A protein surface that mixes charged side chains with exposed hydrophobic ones asks two things of an antibody: cover the greasy patches, and give polar partners to the charges that lose their water in the process. This site on an ester cyclase from Halobacteria posed that problem, with glutamates and a lysine lying among valines and leucines on helices and neighbouring loops.

Target sequence: MLTDSETQIVDRYVEEILSDDNFAVADEILAPDFVIHGLQTLRGRESFIEVQSTVLRKAFPDLTFDVEDMFGDGNKVGVRATIRGTHQGEYLGIAATGRQVEVETTMILRVSDGQIEEVWPVMDSLTWFQQLGAVPTMDWQEEE

Starting antibody Fv: VH: QVQLQESGPGLVKPSQTLSLTCSFSGFPFDFFPIRIGWIRQPSGKGLEWLAYISVDGNTTYNPSLKSRLTISKDTSKNQVSLKITSVTAADTAVYFCARALASDLQYWGQGTLVTVSS VL: DIQMTQSTSSLSASVGDRVTITCRASQRIAKYVAWYQQKPGKAVKLLIYYLGLLRSGVPSRFSGSGSGTDYTLTISSLQQEDFATYFCQQTWSYPYTFGQGTKLEIK

Predicted complex (target, then binder):
């Protein structure tokens, strides 16, 4: 069952950290030993906030995670969201392209004592990089 | 703990190639936003960024020096190297290696002095 | 290339003073400024990134602010250990250039 406190802290994470630049409140939202298991595992609250601020927010100043579903069981929260943004800044050495991204993501979050301790996100990375023009699309059929 | 240590020749003659090595520990160099870079400081002067290298081998150079710089990595040895060709007295400086997460230089070595002199 | 200018090369102050060090970018850098402290014989230390985010272990008397092209580092109550040279760096666009440095001397 999804609790009100679990909903509140996960909504704050998505809205203030992932979809905005309110990084100063990270100590309220994320545990000190926070871990996220993305494409690579990143350990530590400070390291995560630096990546969010200096990599993602830099490249996509308008980046949002729009929540489509949220549910819980025990100390775990599941979220389905759509990531949207425009490539308006440098991204890992790639100059801004002006291209838009829109990809699906899911994440499982472990919440304890009013803070997020651990996140298991899955993102459609192939589509992400294809939309940015960094990876070719696969065309088995003729397209117009 | 994250540690970086520079090693270099101390003294290099003009027109030769300066070679520097950064040995690092306390982190795996396998997370794609991490970059290891080189910064130099001539005596009594400011800091000059030279180059970054990322985990996938992507390199970025200071455009004013690009034709003379080569940065490379040896992942098996936890080392990053910098070469500067055709050195002059203007290349005399303390050379630092540093680890960046993205662009911010969070961890610096102590630096190594290189003097270009005949 | 984006130039970073620290117009004051040296600044003298007393323990307990509020000190402000300025940095101007040649174009807008969208809050991507970092501040570094360099002491003789010590490794360079990152104090602040992304305008005002304090690195762990940096005393709260340090703060960063600014917008557009004008940025400041403030030390709210100067301590004797704060004698150092301070550099700004823009981290918005490659190449990531530094200011010339401001040497803070304690009277």
């Amino acid at each position: 069952m999804l609790t009100d406190s679990e909903t509140q802290i996960v909504d704050r994470y998505v809205e203030e950290i992932l979809s905005d630049d309110n990084f100063a409140v990270a100590d309220e939202i994320l545990a000190p030993d926070f871990v996220i298991h993305g494409l690579q595992t990143l350990r530590g609250r400070e390291s995560f906030i630096e990546v969010q601020s200096t990599v993602l927010r830099k490249a996509f100043p308008d980046l949002t995670f729009d929540v489509e579903d949220m549910f819980g069981d025990g100390n775990k929260v599941g979220v389905r969201a759509t990531i949207r943004g425009t490539h308006q800044g440098e991204y890992l050495g790639i100059a801004a392209t002006g291209r838009q991204v829109e990809v699906e993501t899911t994440m499982i979050l472990r919440v304890s004592d009013g803070q997020i301790e651990e996140v298991w996100p899955v993102m459609d990375s192939l589509t992400w990089f294809q939309q940015l023009g960094a990876v070719p699309t696969m065309d088995w059929q003729e397209e117009e | 703990q994250v540690q970086l240590q520079e090693s270099g020749p101390g003294l290099v003659k003009p027109s030769q190639t300066l070679s520097l090595t950064c040995s690092f520990s306390g982190f795996p160099f396998d997370f794609f936003p991490i970059r290891i870079g080189w910064i130099r400081q001539p005596s009594g002067k400011g800091l000059e960024w030279l180059a970054y290298i990322s985990v996938d081998g992507n390199t970025t150079y200071n455009p004013s020096l690009k034709s003379r710089l080569t940065i490379s990595k040896d992942t098996s040895k936890n080392q990053v190297s910098l070469k500067i060709t055709s050195v002059t007295a203007a290349d005399t400086a303390v050379y630092f290696c540093a680890r960046a997460l993205a662009s911010d230089l969070q961890y610096w070595g102590q630096g190594t002095l290189v003097t270009v002199s005949s | 290339d984006i130039q970073m200018t620290q117009s004051t090369s040296s600044l003298s102050a007393s323990v307990g003073d509020r000190v402000t060090i300025t940095c101007r970018a040649s174009q807008r850098i969208a809050k991507y400024v970092a501040w570094y402290q360099q002491k003789p014989g010590k490794a360079v230390k990152l104090l602040i990134y992304y305008l005002g985010l304090l690195r762990s272990g940096v005393p709260s008397r340090f703060s960063g602010s600014g917008s557009g092209t004008d940025y400041t580092l403030t030390i709210s109550s100067l301590q004797q250990e704060d004698f150092a040279t301070y550099f700004c760096q823009q981290t918005w666009s490659y190449p990531y250039t530094f200011g010339q440095g401001t040497k803070l001397e304690i009277k």

Every structure and every effect on binding described here came from a prediction model, and none from a laboratory experiment. The prefixes H: and L: mark the antibody's heavy and light chains, each numbered sequentially, and target residues have no prefix.

In the starting model, CDR-H1 lay against Q40 and nearby hydrophobic residues, while CDR-H3 rested on the helix bearing E50, V51 and T54. The light chain surrounded K58 and reached out to D21, F23 and E90. This design served as the current lead.

The first variant, H:F31N, was predicted to bind more weakly. The CDR-H1 phenylalanine had rested against Q40, L42 and V51, whereas the small, polar asparagine only grazed Q40 and T41. The backbone hydrogen bond from H:D30 to Q40 also disappeared. H:P33 picked up a contact with V51, but apparently could not stand in for the ring.

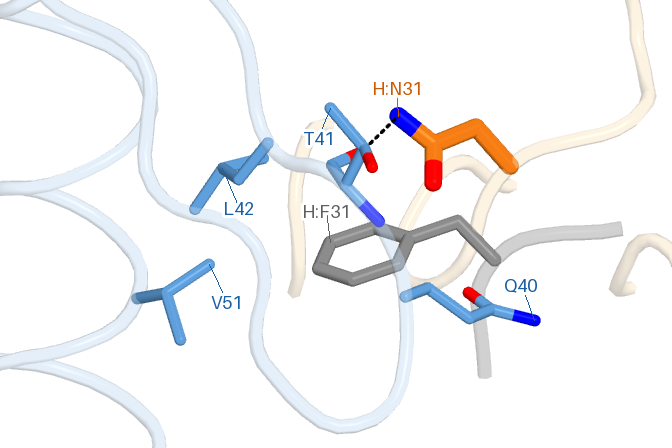
H:F31N beside Q40, T41, L42 and V51, with the old side chain in gray, the new one in orange and target residues in blue. Only one of the repeated predictions is pictured each time, with dashes for its possible hydrogen bonds; the discussion ignores those that don't recur across predictions.

With H:L101I/D104G in CDR-H3, predicted binding was far weaker. The leucine had lain across S47, E50 and V51, and the aspartate had sat near the like charge of E50. The variant could not be placed reliably on the target, so there were no new contacts to interpret. A β-branched isoleucine, a flexible glycine or both may have disturbed the loop.

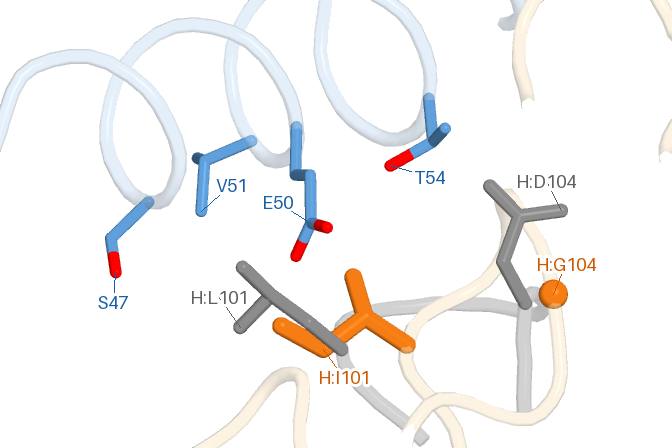
H:L101I/D104G with target residues S47, E50, V51 and T54.

Pairing H:D104T with L:T91H left predicted binding about the same. Threonine replaced the likely repulsion from E50 with a hydrogen bond, and L:R55 gained a salt bridge to E46. The histidine kept its predecessor's backbone hydrogen bond to K58. The tidier electrostatics brought no clear benefit, and neither substitution was kept.

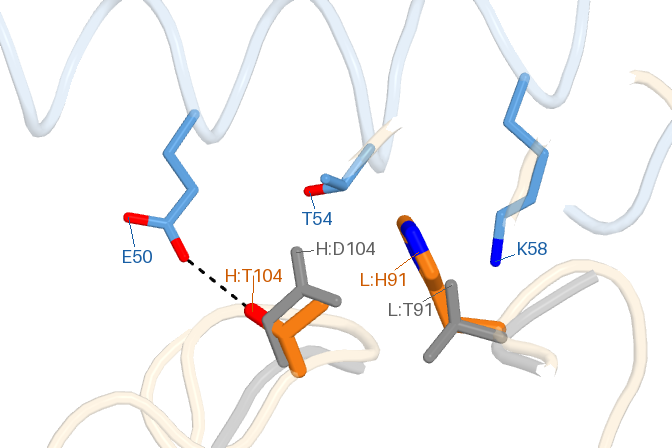
L:T91H and H:D104T near E50, T54 and K58.

H:F31H/A102S was predicted to bind more weakly than the current lead. Serine stayed against T54 and added a hydrogen bond to its backbone, but histidine merely brushed Q40, abandoning L42 and V51. The H:D30 bond to Q40 and the H:L101 contact with V51 were lost too. The resemblance to H:F31N suggested that uncovering the hydrophobic patch was the cost.

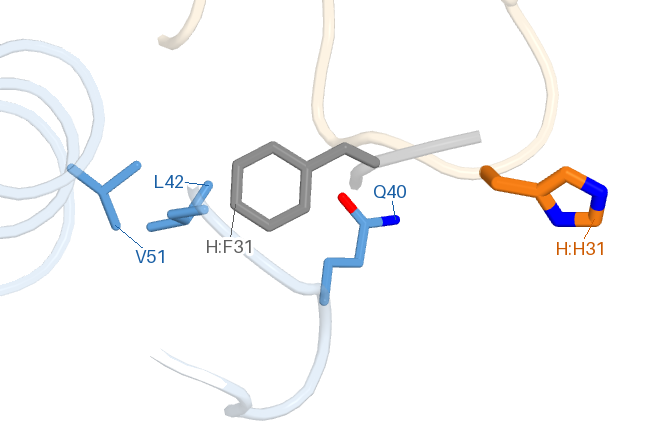
H:F31H alongside Q40, L42 and V51.

In CDR-L3, L:S93F/Y94H made no real difference to predicted binding and was set aside. Phenylalanine settled against E90 and A95, where serine had made little contact, and position 94 stayed at the fringe of E90. Extra contact at this rim seemed to be worth little.

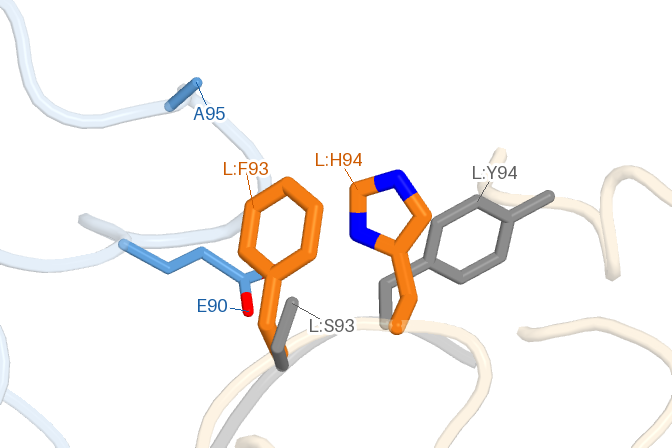
L:S93F/Y94H with target residues E90 and A95.

H:D104V alone was predicted to bind about as tightly as the current lead. Valine removed the negative charge near E50 and leaned on T54, while L:R55 formed a salt bridge with E50. However, H:A102 lost its own contact with T54, and L:Y32 lost a hydrogen bond to the S53 backbone. Gains and losses may have cancelled.

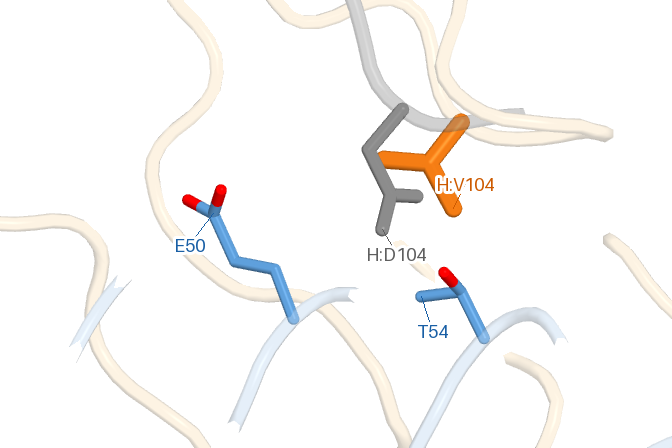
H:D104V next to E50 and T54.

For H:S103A, modelled binding was essentially unchanged. The serine had only skimmed K58, and alanine made no lasting contact. Salt bridges appeared from L:R55 to E46 and E50, but exposed ion pairs often barely repay the cost of shedding water. The starting design remained the current lead.

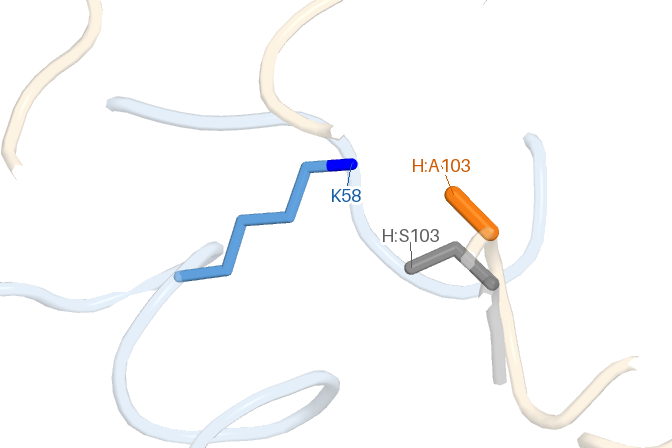
H:S103A and the target's K58.

A variant combining H:F32I/P33Y/A102S with L:G52S was predicted to bind more tightly and became the current lead. Proline had hardly reached V51, V55 and L92, but tyrosine lay against them all. Isoleucine preserved the backbone hydrogen bond to Q40 and rested on that residue, where phenylalanine had rested on L92. H:S102 hydrogen-bonded to the side chain and backbone of T54, while L:S52 made no steady contact. Better hydrophobic coverage and the new polar bonds were both plausible causes, although no substitution could be credited alone.

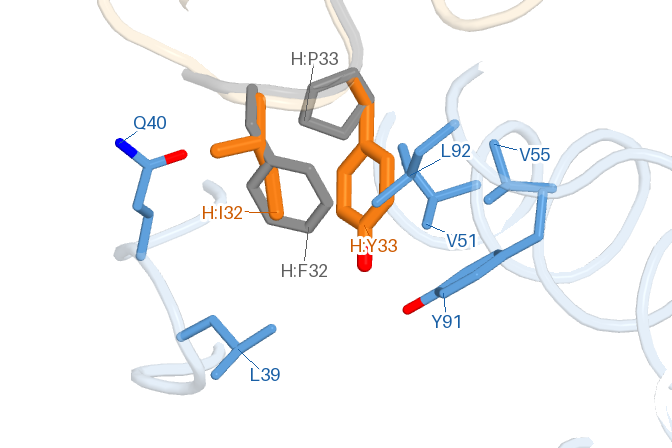
H:F32I/P33Y among L39, Q40, V51, V55, Y91 and L92.

On that background, L:Y32W/Y50H weakened predicted binding. Tryptophan spread over S53, T54, R57 and K58 but gave up the tyrosine's hydrogen bonds to the S53 and K58 backbone. Histidine at L:50 retained the hydrogen bond to D21 and contact with F23 and S53, yet no longer lay against D21. H:R35 gained a salt bridge to E90, while bonds from H:S102 to the T54 side chain and from L:W92 to K58 were lost. Either ring change could have spoiled the fit.

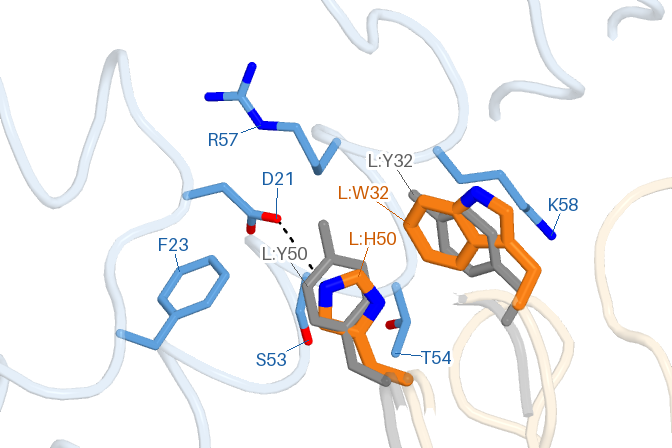
L:Y32W/Y50H with D21, F23, S53, T54, R57 and K58.

L:Y32H was predicted to bind more tightly, and it was carried forward. Histidine stayed against K58 without the tyrosine's hydrogen bonds. Around it, L:Y50 reached R57, L:W92 met G89 and H:R35 paired with E90, so the smaller ring may have let its neighbours settle closer. The salt bridge and the lost bonds, including those from H:S102 and L:W92, were shared with the preceding variant. That pointed to tryptophan's bulk or the loss of L:Y50 as the earlier problem.

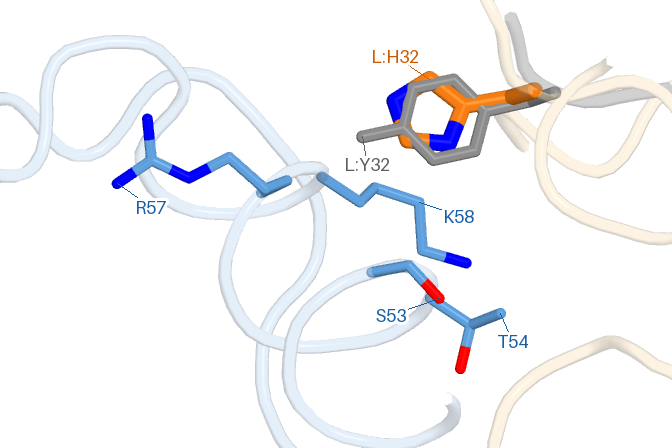
L:Y32H beside S53, T54, R57 and K58.

Next came H:F31W/I32P with L:L54Y/R55K, which was predicted to bind more weakly. Tryptophan added V51 to the phenylalanine's contacts, lysine formed salt bridges with E46 and E50, and position L:54 remained peripheral. Proline, however, lost the isoleucine's contact with L39 and its backbone hydrogen bond to Q40. With no amide hydrogen and a restricted backbone, proline was a reasonable suspect, though it was not tested alone.

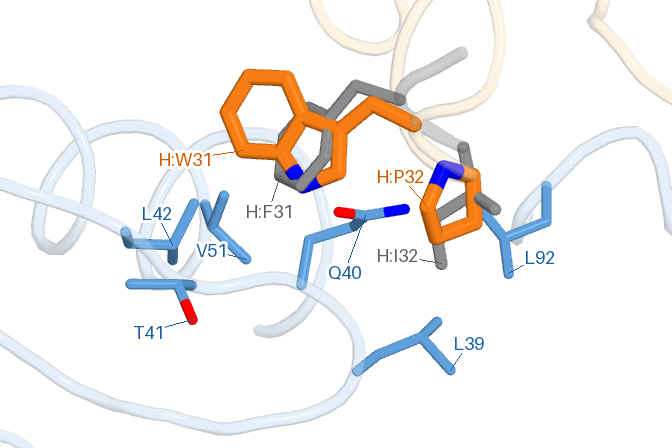
H:F31W/I32P near L39, Q40, T41, L42, V51 and L92.

Together, H:F31N/D104V gave tighter predicted binding and became the current lead. On the starting design, the first had been unfavourable and the second neutral. This time, as asparagine withdrew from L42 and kept to Q40, H:Y33 extended over both. The tyrosine acquired earlier had probably made the ring at H:31 dispensable. Valine lay against T54, as the aspartate by then also did, but without bringing a charge. The gain came despite the loss of the H:D30 bond to Q40 and the H:S102 contacts with T54, and each substitution's share remained unknown.

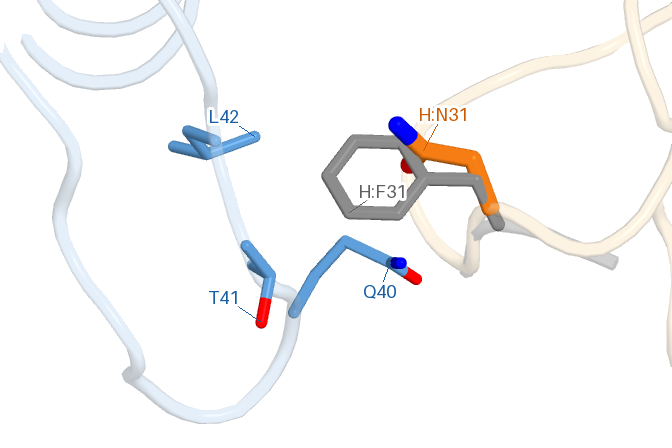
H:F31N with target residues Q40, T41 and L42.

H:R35H with L:L53I/T91Y/Y96W was predicted to bind more weakly. E90 lost both its salt bridge to the arginine and its hydrogen bond to L:Y96, and H:S103 lost a hydrogen bond to K58. Isoleucine still touched F23, and L:Y91 kept the backbone bond to K58 while adding contact with T54. Stripping E90 of its partners was the likeliest explanation.

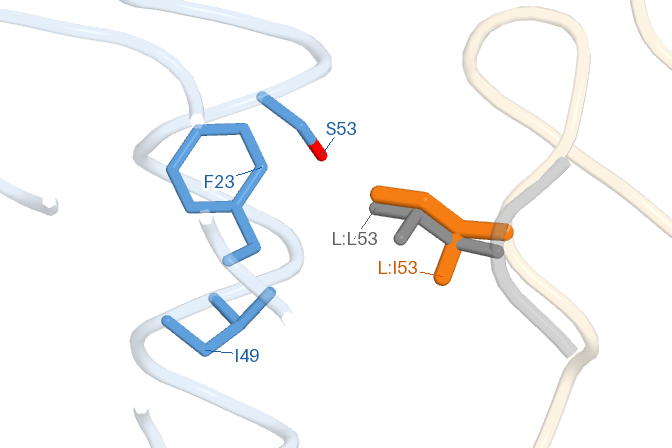
L:L53I beside F23, I49 and S53.

Predicted binding held level with L:T91V, which was not adopted. Valine resembles threonine in shape, and the hydrogen bond to K58 ran through the backbone, so it survived removal of the hydroxyl. A bond from H:S102 to K58 vanished without evident cost.

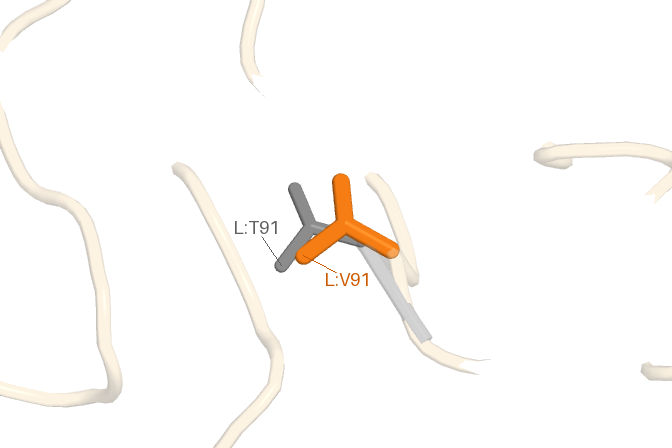
The L:T91V substitution, with no target residue near enough to be drawn.

H:S54N/S103A was expected to bind much like the current lead, which stayed in place. Neither residue at H:54 in CDR-H2 engaged the target. Alanine gave up the serine's hydrogen bond to K58, but L:Y96 formed one instead, suggesting that the lysine could trade partners.

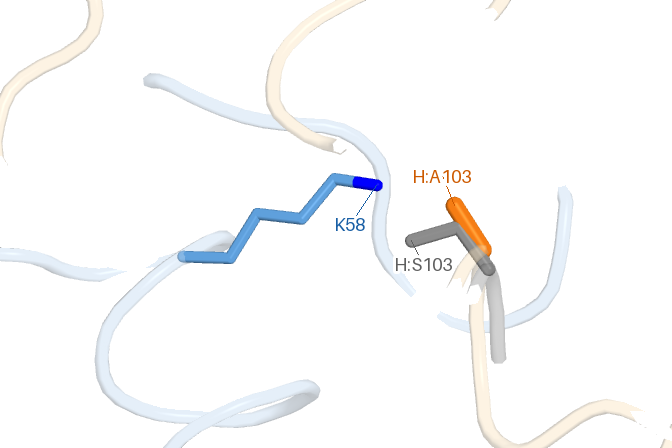
H:S103A shown with K58 of the target.

The best design overall carried H:F31N/F32I/P33Y/A102S/D104V and L:Y32H/G52S. It was predicted to bind far more tightly than the start, and its interface was modelled with confidence.

Final sequences: VH: QVQLQESGPGLVKPSQTLSLTCSFSGFPFDNIYIRIGWIRQPSGKGLEWLAYISVDGNTTYNPSLKSRLTISKDTSKNQVSLKITSVTAADTAVYFCARALSSVLQYWGQGTLVTVSS VL: DIQMTQSTSSLSASVGDRVTITCRASQRIAKHVAWYQQKPGKAVKLLIYYLSLLRSGVPSRFSGSGSGTDYTLTISSLQQEDFATYFCQQTWSYPYTFGQGTKLEIK

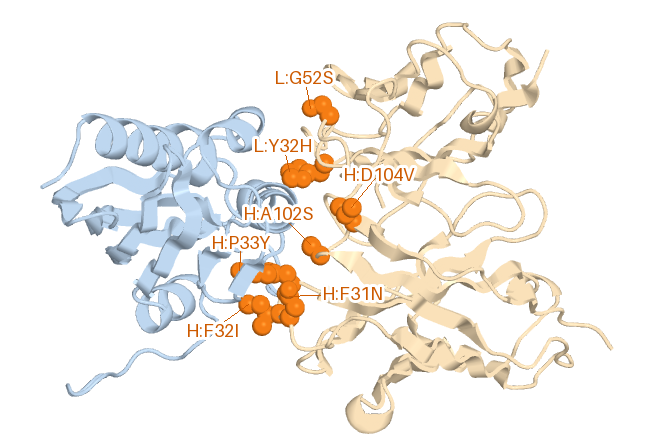
The final complex, with the target in pale blue, the antibody in pale orange and side chains that differ from the start as orange spheres.

Against this target, the predictions favoured an aromatic cover for L42, V51, V55 and L92. Tyrosine at H:33 supplied it, next to an isoleucine at H:32 whose backbone bonded to Q40. A small polar residue at H:31 was favoured only with that tyrosine present and alongside H:V104. Along the helix, the best design placed hydrophobic H:L101 and H:V104 against V51 and T54, and a compact histidine at L:32 against K58. It retained L:Y50 over D21 and F23, and it gave the acidic residues polar partners: L:K31 for D21, H:Q106 for E50, and H:R35 and L:Y96 for E90.

The changes to avoid, all inferred from combined substitutions, were proline at H:32, isoleucine at H:101 with glycine at H:104, tryptophan at L:32 with histidine at L:50, and removal of the partners of E90. Extra salt bridges to E46 and E50, added contact at the rim and reshuffled hydrogen bonds around K58 brought no clear predicted gain.